# Swapping side chains on an antibody against an actinomycete response regulator

The target is a response regulator transcription factor from Actinomycetes, possibly just one domain of it. The site is mostly helical and rich in arginine, with a short loop running between two of its helices.

Target sequence: MYGDQGDRNQAIHRLKEALAGYRQAGADRDQARVRRRLRRLGIRDRHWTAVPGKPVSGWNSLTHTEQAIAELVAQGLNNKQVAGRMYLSPHTVAHHLRQAFRKLSIASRVELTRIVIERT

The starting binder is an antibody Fv: VH: EVQLQQSGVELVRAGSSVKMSCKASGYTSLYFLINWVKQRPGQGLEWIGYNYIADGDTAYNEKFKGKTTLTVDKSSSTAYMQLRSLTSEDSAVYFCARLDDETDNNYFDYWGQGTTLTVSS VL: DIQMTQIPSSLSASLGDRVSISCRASQDIYGVLNWYQQKPDGTIKLLIYFASKLQSGVPSRFSGSGSGTDYSLTISNLEQEDIATYFCQQALRRPLTFGGGTKLEIK

The two are predicted to dock like this:
């Protein structure tokens, strides 16, 4: 899993950097906030805390195909990789993502990933 | 290199409609979004929505849904924005900006020069 | 909507200076933040995406940093061509929203 998985990895990297900085500064509330975000991105931690799920309230408005694509995106797959897994074209994958983004009122794969992780 | 060419200055009466264009060239594929952005004089930027060039799909900022209609001519790679029921609050510079849909990024990498709209009473 | 606040609204500096512009989001945007430059003639170009990634063709004296709700754009060794208005933009969630802009002038 290479290439476009880098955007998800960047988000994780930034959250880990923030956690390290807050830990060194002794900012306990900020640490807890960052740990929750890392957990939402798939980084397991024993300090689980629920994030209010306004975007996830719209999850059921997604088609089964949109939900399946969202789950693969949350694993870090790019459009080509998702397309290969689902026997679709990359452009069809992009179409479904645009529909999912519209239905969830989001604009990024980072937010989509958080929504998926929150529901699992 | 990708270029976005916007239609020229518009001076129109309040209550009327206007349709402005954004023509893309220099691209290697049709898989990109044209986003529309409003800038009132001395003010910041507001996102209006987008056209998807390949199939004409659209999305709108809810603030602009009743004001705008976004359309595409795929054969000429031209996106259009129509503004209706014009008021002085619609006087602004309107930009188009590209988002490449073949990447997993969500930024505007190329911008048009803007179309200045002045709405007179 | 995610509100983006830029500070300062205007800035005067000398050639060769190092300047920083602050951008704060009303909620966490997880680094999904872009910086744009608008030249005095009105033209706009992308400088930075994902908070810190430099767009191709942008001079390395531009850099971005930040996380959570707090982000910044830094210009080192300020040059005459850097006279512009700078905007941050969150791209995490719809509607996409921009900061109010920071107008940079050379003394």
């Amino acid at each position: 899993m290479y290439g476009d998985q880098g955007d998800r990895n960047q988000a994780i990297h930034r959250l880990k950097e923030a956690l390290a900085g807050y830990r060194q500064a002794g900012a306990d509330r900020d640490q807890a906030r960052v740990r929750r975000r890392l957990r939402r991105l798939g980084i397991r931690d024993r300090h689980w805390t629920a994030v209010p799920g306004k975007p996830v309230s719209g999850w059921n408005s997604l088609t089964h195909t949109e939900q399946a694509i969202a789950e693969l995106v949350a694993q870090g797959l790019n459009n080509k990789q998702v397309a290969g897994r689902m026997y679709l074209s990359p452009h069809t994958v992009a179409h479904h993502l645009r529909q999912a983004f519209r239905k969830l009122s989001i604009a990024s794969r980072v937010e989509l990933t958080r929504i998926v992780i929150e529901r699992t | 290199e990708v270029q976005l060419q916007q239609s020229g200055v518009e001076l129109v009466r309040a209550g009327s409609s206007v349709k402005m264009s954004c023509k893309a060239s220099g691209y290697t594929s049709l898989y990109f979004l044209i986003n529309w952005v409003k800038q009132r004089p001395g003010q910041g930027l507001e996102w209006i929505g987008y056209n998807y060039i390949a199939d004409g799909d659209t999305a709108y900022n809810e603030k602009f849904k009743g004001k705008t209609t976004l359309t595409v001519d795929k054969s000429s790679s031209t996106a259009y924005m129509q503004l209706r029921s014009l008021t002085s609050e619609d006087s602004a510079v309107y930009f188009c900006a590209r988002l490449d849909d073949e990447t997993d990024n969500n930024y505007f990498d190329y911008w048009g020069q803007g179309t200045t709209l002045t709405v007179s009473s | 909507d995610i509100q983006m606040t830029q500070i300062p609204s205007s800035l005067s500096a000398s050639l060769g200076d190092r300047v920083s512009i602050s951008c704060r989001a009303s909620q966490d945007i997880y680094g999904v933040l872009n910086w744009y430059q608008q030249k005095p003639d009105g033209t706009i170009k992308l400088l930075i995406y994902f908070a810190s990634k430099l767009q191709s063709g942008v001079p390395s004296r531009f850099s971005g940093s930040g996380s959570g709700t707090d982000y910044s754009l830094t210009i080192s060794n300020l040059e005459q061509e850097d006279i512009a208005t700078y905007f941050c933009q969150q791209a995490l969630r719809r509607p996409l929203t921009f900061g109010g802009g920071t107008k940079l002038e050379i003394k």

Numbering runs sequentially along each chain. Binder residues are labelled heavy or light, and all others belong to the target. Every structure here, and every gain, loss or tie, is a computational estimate rather than a measurement. Each trial is compared with the incumbent, the best design so far.

## Trial 1: light aspartate 28 to tryptophan

Problem: Hypothetically, would swapping light aspartate 28 to tryptophan make binding worse or better?

Solution: Far worse, by prediction. Light Asp28, in CDR-L1, has no steady contact with the target, yet the variant cannot be placed with confidence. The contacts don't explain why.

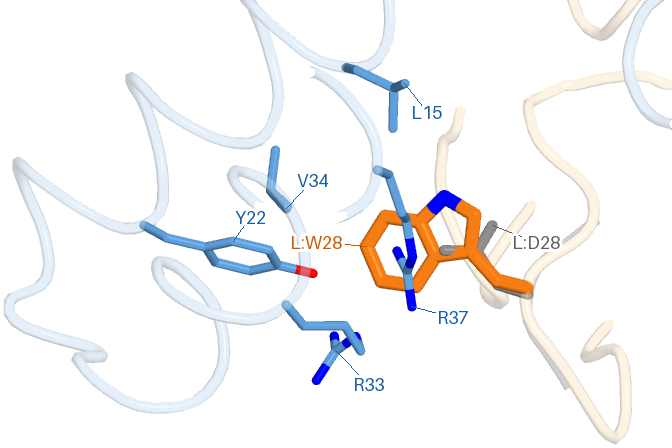
Light aspartate 28 to tryptophan, overlaid on the earlier pose near Tyr22, Arg33 and Arg37, with the old side chain gray, the new one orange and target residues blue. Each close-up shows one of several predicted models, with close polar atoms joined by dashes; the text goes by what most predictions agree on, which may be fewer bonds.

## Trial 2: light arginine 93 to glutamine

Problem: Does changing light arginine 93 to glutamine damage binding?

Solution: It does; predicted binding suffers badly. Light Arg93, in CDR-L3, forms a salt bridge with Glu111 while sitting near the like-charged Arg114. With neutral glutamine, no reliable pose emerges, suggesting that the bridge outweighs the repulsion.

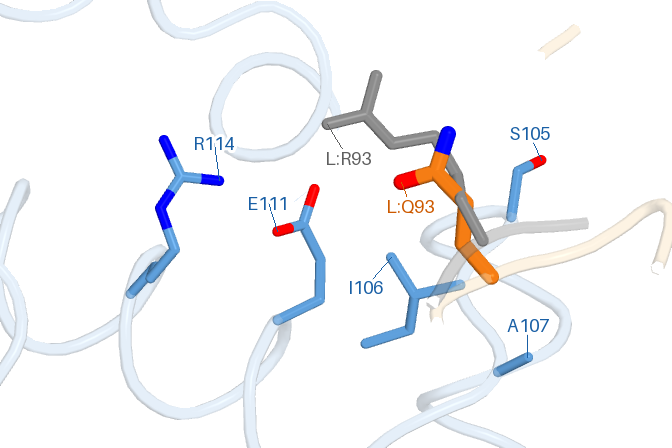
Light arginine 93 to glutamine, overlaid on the earlier pose beside Glu111 and Arg114.

## Trial 3: light leucine 92 to asparagine

Problem: Compared with the incumbent, does light leucine 92 to asparagine improve binding?

Solution: Yes, predicted binding improves greatly. Light Leu92 rests against Val110 and Glu111 and makes a backbone hydrogen bond with Ala107. Asparagine gives up Val110, keeps the rest and adds hydrogen bonds to Ser108 and Glu111, while light Val32 gains contact with Ser108. A compact amide seems to suit these polar neighbours, and the swap is carried forward.

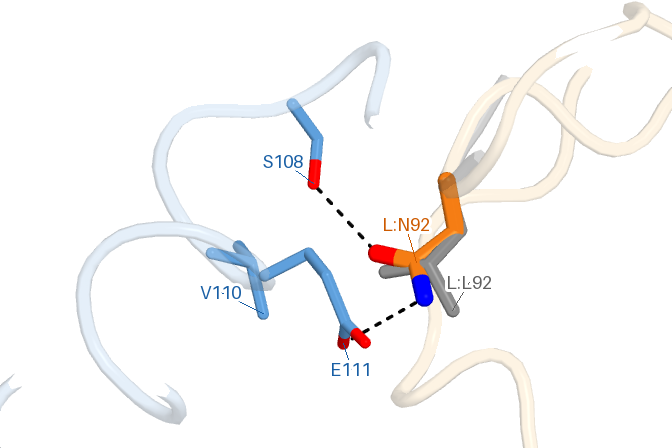
Light leucine 92 to asparagine, with Ser108, Val110 and Glu111.

## Trial 4: swaps at heavy 57, heavy 106 and light 94

Problem: You could order a variant with heavy aspartate 57 to glutamate, heavy asparagine 106 to tyrosine and light arginine 94 to asparagine. Does it bind better or worse?

Solution: Worse; predicted binding drops steeply. In the incumbent, heavy Asp57 pairs with Arg98 and Arg102 and hydrogen-bonds to Gln99. Heavy Asn106 and light Arg94 hold the target loop from Ser105 to Ser108. The variant has no dependable pose, and no single swap can be blamed.

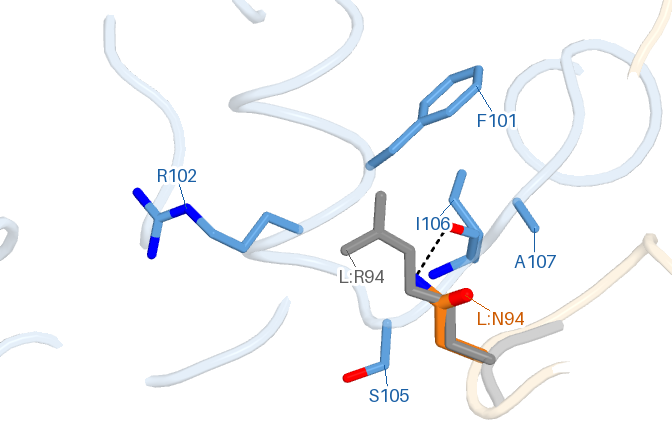
Light arginine 94 to asparagine, near Arg102, Ser105 and Ile106.

## Trial 5: light arginine 94 to proline

Problem: How is binding affected by light arginine 94 to proline?

Solution: Very negatively, in the prediction. Light Arg94 hydrogen-bonds backbone to backbone with Ser105 and also bonds to the Ile106 backbone. Proline has no amide hydrogen and restricts the chain's shape, which may be why the complex no longer settles into a convincing pose.

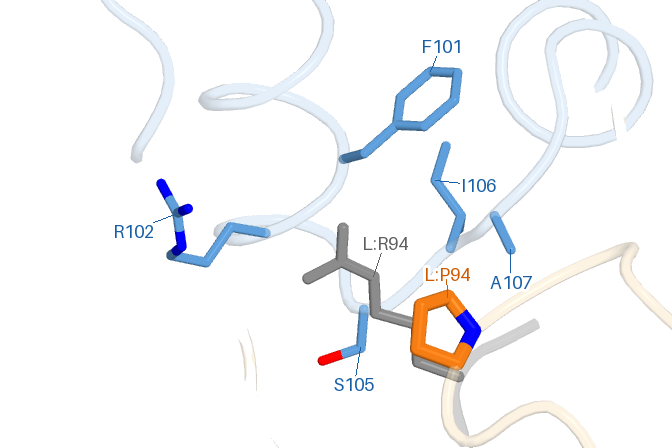
Light arginine 94 to proline, overlaid on the earlier pose near Ser105 and Ile106.

## Trial 6: heavy aspartate 101 to glutamate

Problem: Would the heavy aspartate 101 to glutamate variant bind less well than the incumbent?

Solution: No, it is predicted to bind better. Heavy Asp101, in CDR-H3, forms a salt bridge with Arg98. Glutamate keeps it and also nestles against Ala94 and Arg98, while heavy Asp104 gains a hydrogen bond to Asn79. The extra methylene probably supplies useful reach, and this variant becomes the incumbent.

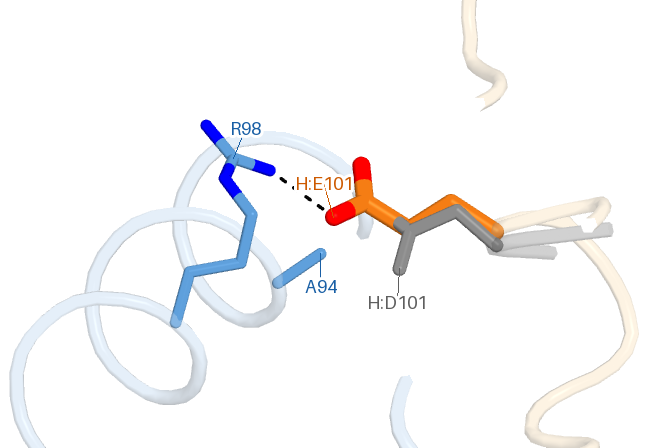
Heavy aspartate 101 to glutamate, with Ala94 and Arg98.

## Trial 7: heavy leucine 33 to asparagine

Problem: Would heavy leucine 33 to asparagine make this binder worse or better?

Solution: Worse, as modelled. Both residues only graze Arg98 from CDR-H1, so the contacts offer no explanation. Leucine may help support the surrounding binder loops.

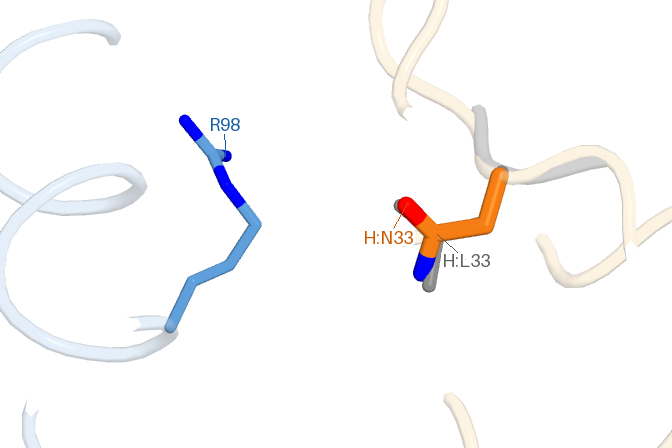
Heavy leucine 33 to asparagine near Arg98, with the old binder overlaid on the new pose.

## Trial 8: swaps at light 30, 93 and 94

Problem: Do light tyrosine 30 to tryptophan, arginine 93 to phenylalanine and arginine 94 to methionine together damage binding?

Solution: They do; predicted binding suffers. Light Trp30 keeps tyrosine's contact with Arg114 but loses Val110. Light Phe93 touches Glu111 without a salt bridge. Light Met94 retains the Ser105 backbone bond and trades the Ile106 hydrogen bond for packing, while heavy Tyr50 and Ala59 pick up Arg102. The lost bridge is a plausible cause, given trial 2, but is not isolated here.

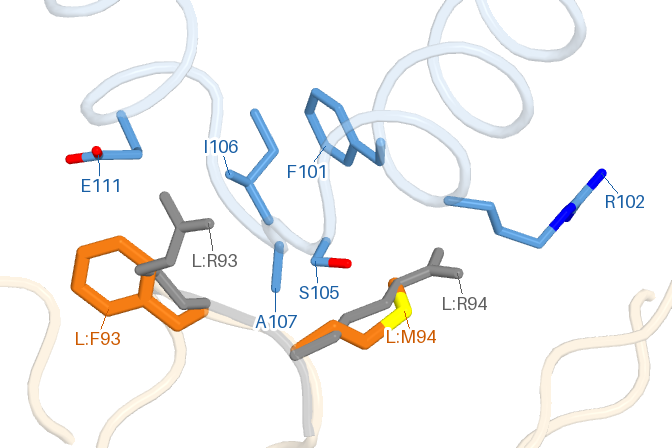
Light arginine 93 to phenylalanine and arginine 94 to methionine near Ser105, Ile106 and Glu111, with the old binder overlaid on the new pose.

## Trial 9: light asparagine 92 to tyrosine

Problem: Compared with the incumbent, does light asparagine 92 to tyrosine improve binding?

Solution: No, predicted binding declines sharply. Tyrosine reaches Val110 and Arg114 and bonds to Ser108 through backbone, but loses asparagine's hydrogen bonds to Ala107 and Glu111. The backbone bond between light Arg94 and Ser105 also goes. The ring apparently pushes CDR-L3 out of register with the target loop.

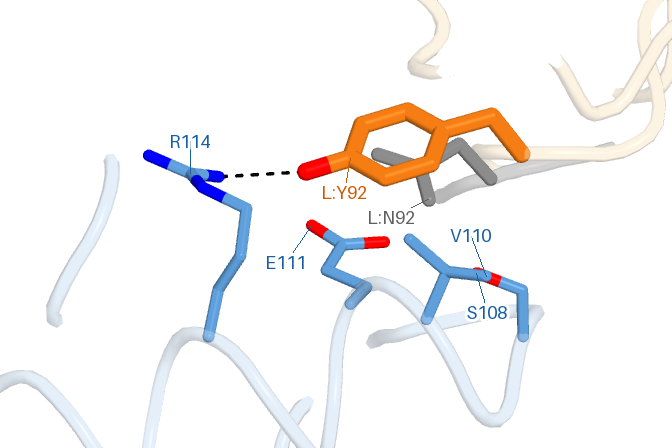
Light asparagine 92 to tyrosine, with Ser108, Val110, Glu111 and Arg114.

## Trial 10: heavy aspartate 55 to asparagine

Problem: Suppose you order the heavy aspartate 55 to asparagine variant. Does it bind better or worse?

Solution: Worse; predicted binding drops. The salt bridge from heavy Asp55, in CDR-H2, to Arg98 fades to a glancing contact, and heavy Asp57 loses its bond to Gln99. The two side chains are similar in shape, so charge is the likely difference.

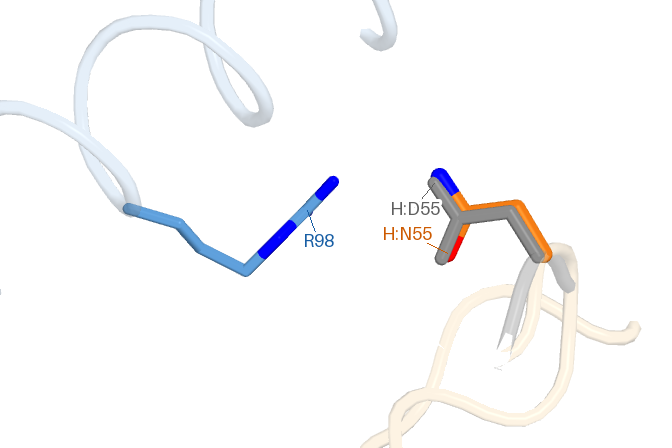
Heavy aspartate 55 to asparagine, beside Arg98.

## Trial 11: heavy tyrosine 31 to phenylalanine

Problem: How is binding affected by heavy tyrosine 31 to phenylalanine?

Solution: It isn't, really, by prediction. Either ring lies against His91, so the hydroxyl appears dispensable. The incumbent keeps its tyrosine.

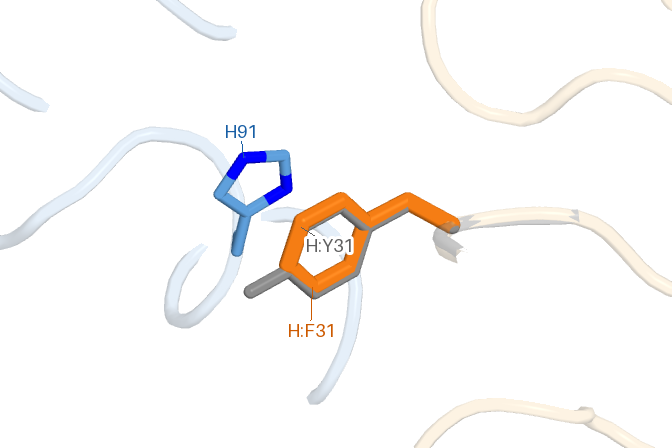
Heavy tyrosine 31 to phenylalanine, beside His91.

## Trial 12: light alanine 91 to tryptophan

Problem: Would the light alanine 91 to tryptophan variant bind less well?

Solution: Yes, it is predicted to bind far less well. Light Ala91 just brushes Ala107 and Ser108, whereas tryptophan presses on Ala107 and hydrogen-bonds to its backbone. These added contacts don't account for the decline, though such a large ring may strain CDR-L3.

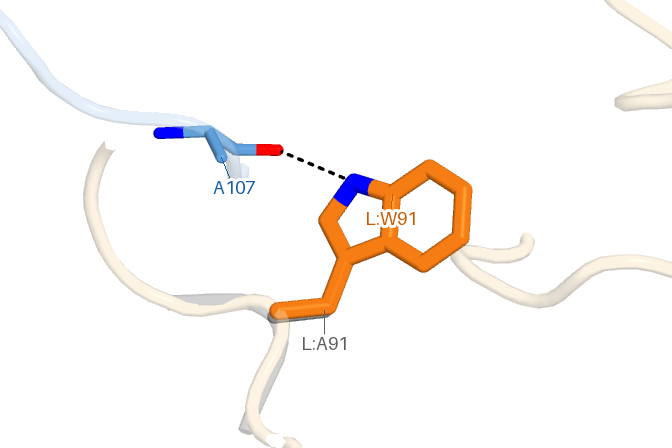
Light alanine 91 to tryptophan, beside Ala107.

## Trial 13: swaps at heavy 57, heavy 106 and light 92

Problem: Would heavy aspartate 57 to proline, heavy asparagine 106 to serine and light asparagine 92 to isoleucine make binding worse or better?

Solution: Far worse, as computed. In the incumbent, heavy Asp57 bonds to Gln99, heavy Asn106 skims Ala107 and Ser108, and light Asn92 bonds to Ala107, Ser108 and Glu111. The variant yields no trustworthy pose. Proline and isoleucine both lack polar side chains, which may matter, but the effects cannot be separated.

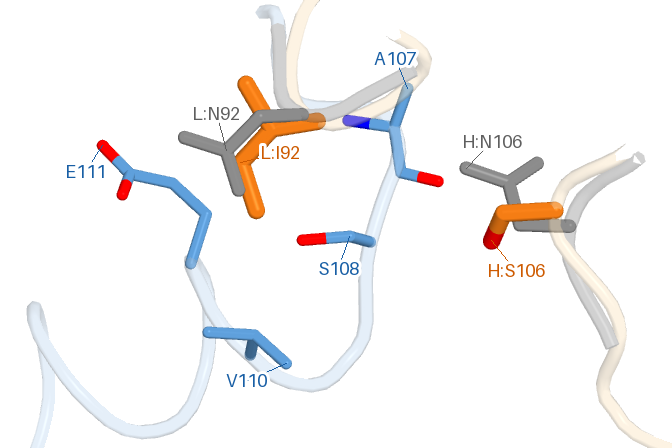
Light asparagine 92 to isoleucine and heavy asparagine 106 to serine, overlaid on the earlier pose near Ala107, Ser108 and Glu111.

## Trial 14: swaps at heavy 105, heavy 108 and light 94

Problem: Do heavy asparagine 105 to tyrosine, heavy phenylalanine 108 to tryptophan and light arginine 94 to methionine damage binding?

Solution: They don't; predicted binding improves. Neither heavy position had a steady target contact, and now only heavy Tyr105 grazes Asp7. Light Met94 keeps its hold on Ser105 but drops the Ile106 bond. Heavy Glu101 gains a hydrogen bond to His91 and loses its packing against Arg98, and heavy Asp104 lets go of Asn79.

As in trial 8, heavy Tyr50 and Ala59 engage Arg102, perhaps because light Arg94's positive charge is gone. No swap can take sole credit, and all three are carried forward.

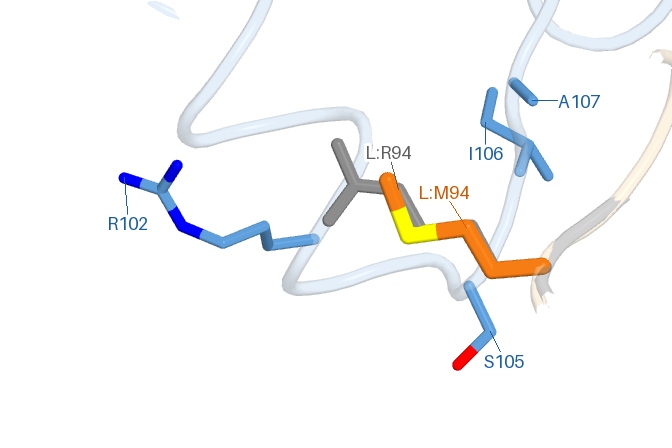
Light arginine 94 to methionine near Arg102, Ser105 and Ile106, with the old binder overlaid on the new pose.

## Trial 15: heavy glutamate 101 to aspartate

Problem: Compared with the incumbent, does heavy glutamate 101 to aspartate improve binding?

Solution: No, predicted binding declines steeply. Aspartate keeps the Arg98 salt bridge but loses His91 and Ala94. Elsewhere, light Tyr30 gains a bond to Arg114 and light Phe50 leaves Arg14. Together with trial 6, this suggests that length matters here as well as charge.

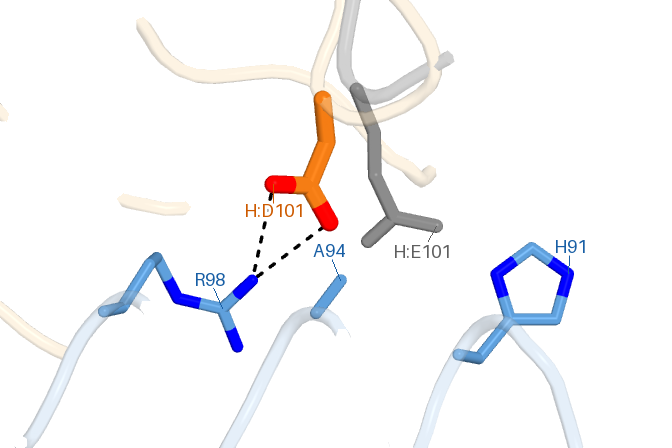
Heavy glutamate 101 to aspartate, with His91, Ala94 and Arg98.

## Trial 16: swaps at heavy 101, light 32 and light 92

Problem: You could order a variant with heavy glutamate 101 to aspartate, light valine 32 to isoleucine and light asparagine 92 to leucine. Does it bind better or worse?

Solution: Much worse, by prediction. Heavy Asp101 again misses His91 and Ala94, light Ile32 keeps Val110 but loses Ser108, and light Leu92 lacks the hydrogen bonds to Ser108 and Glu111. The pose shifts, bringing a few new contacts but separating heavy Tyr50 from Arg98 and Arg102 and breaking heavy Asp57's bridge to Arg98. Undoing two earlier gains probably explains the result, leaving isoleucine's own effect unknown.

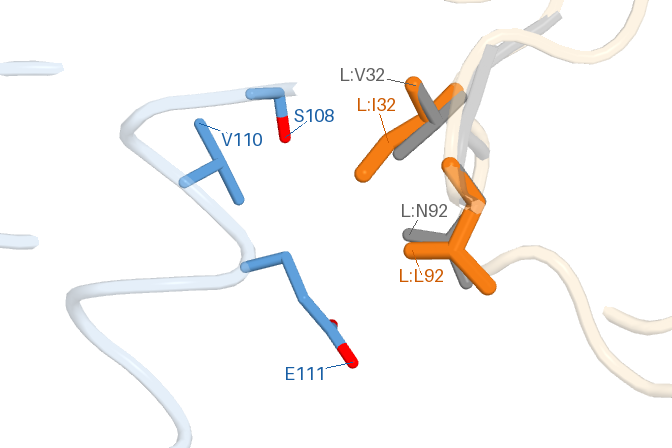
Light asparagine 92 to leucine and valine 32 to isoleucine near Ser108, Val110 and Glu111, with the old binder overlaid on the new pose.

## Trial 17: heavy threonine 58 to tyrosine

Problem: How is binding affected by heavy threonine 58 to tyrosine?

Solution: It hardly is, as modelled. Both residues hydrogen-bond to Arg102 through their backbone, which likely makes the side chain unimportant. Light Phe50 loses contact with Arg14 at no evident cost, and the incumbent stays.

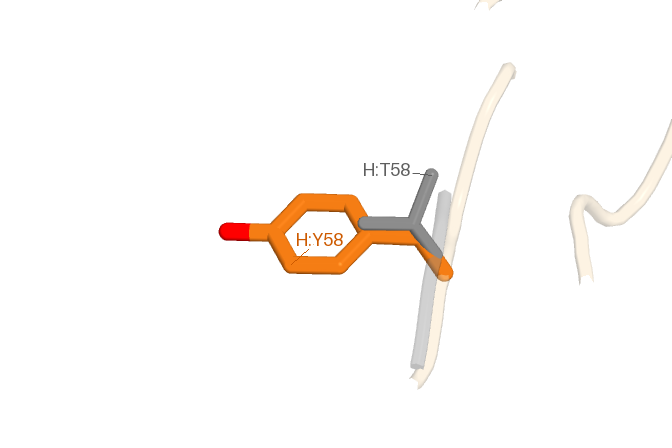
Heavy threonine 58 to tyrosine, with the old binder overlaid on the new pose and no target residue close enough to draw.

## The resulting design

The overall best comes from trial 14 and carries light Asn92 and Met94 with heavy Glu101, Tyr105 and Trp108. It is predicted to bind far better than the start, with a confidently modelled interface.

Final sequence: VH: EVQLQQSGVELVRAGSSVKMSCKASGYTSLYFLINWVKQRPGQGLEWIGYNYIADGDTAYNEKFKGKTTLTVDKSSSTAYMQLRSLTSEDSAVYFCARLDEETDYNYWDYWGQGTTLTVSS VL: DIQMTQIPSSLSASLGDRVSISCRASQDIYGVLNWYQQKPDGTIKLLIYFASKLQSGVPSRFSGSGSGTDYSLTISNLEQEDIATYFCQQANRMPLTFGGGTKLEIK

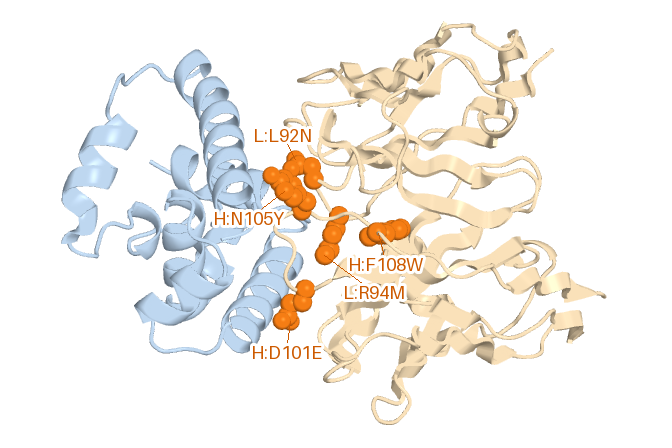
The whole final complex, with the target pale blue, the binder pale orange and side chains that differ from the start as orange spheres.

## What this target wants

On the heavy chain, the predictions favor acids and aromatic rings around the target's basic residues. Glutamate at 101 reaches His91, Ala94 and Arg98. Asp57 pairs with Arg98 and Arg102, Asp104 pairs with Arg109, and Tyr50 and Tyr52 lie against Arg98. Aspartate at 55 and leucine at 33 both beat asparagine, though neither makes a firm contact in the final model. Either tyrosine or phenylalanine serves at 31.

On the light chain, they favor a close fit between CDR-L3 and the stretch from Ser105 to Glu111. That means a small residue at 91, asparagine at 92, arginine at 93 for Glu111, and a residue at 94, such as methionine, that preserves the backbone bond to Ser105.

They disfavor large rings at light 28, 91 and 92, proline at light 94, neutralizing light 93 or heavy 55, and shortening heavy 101.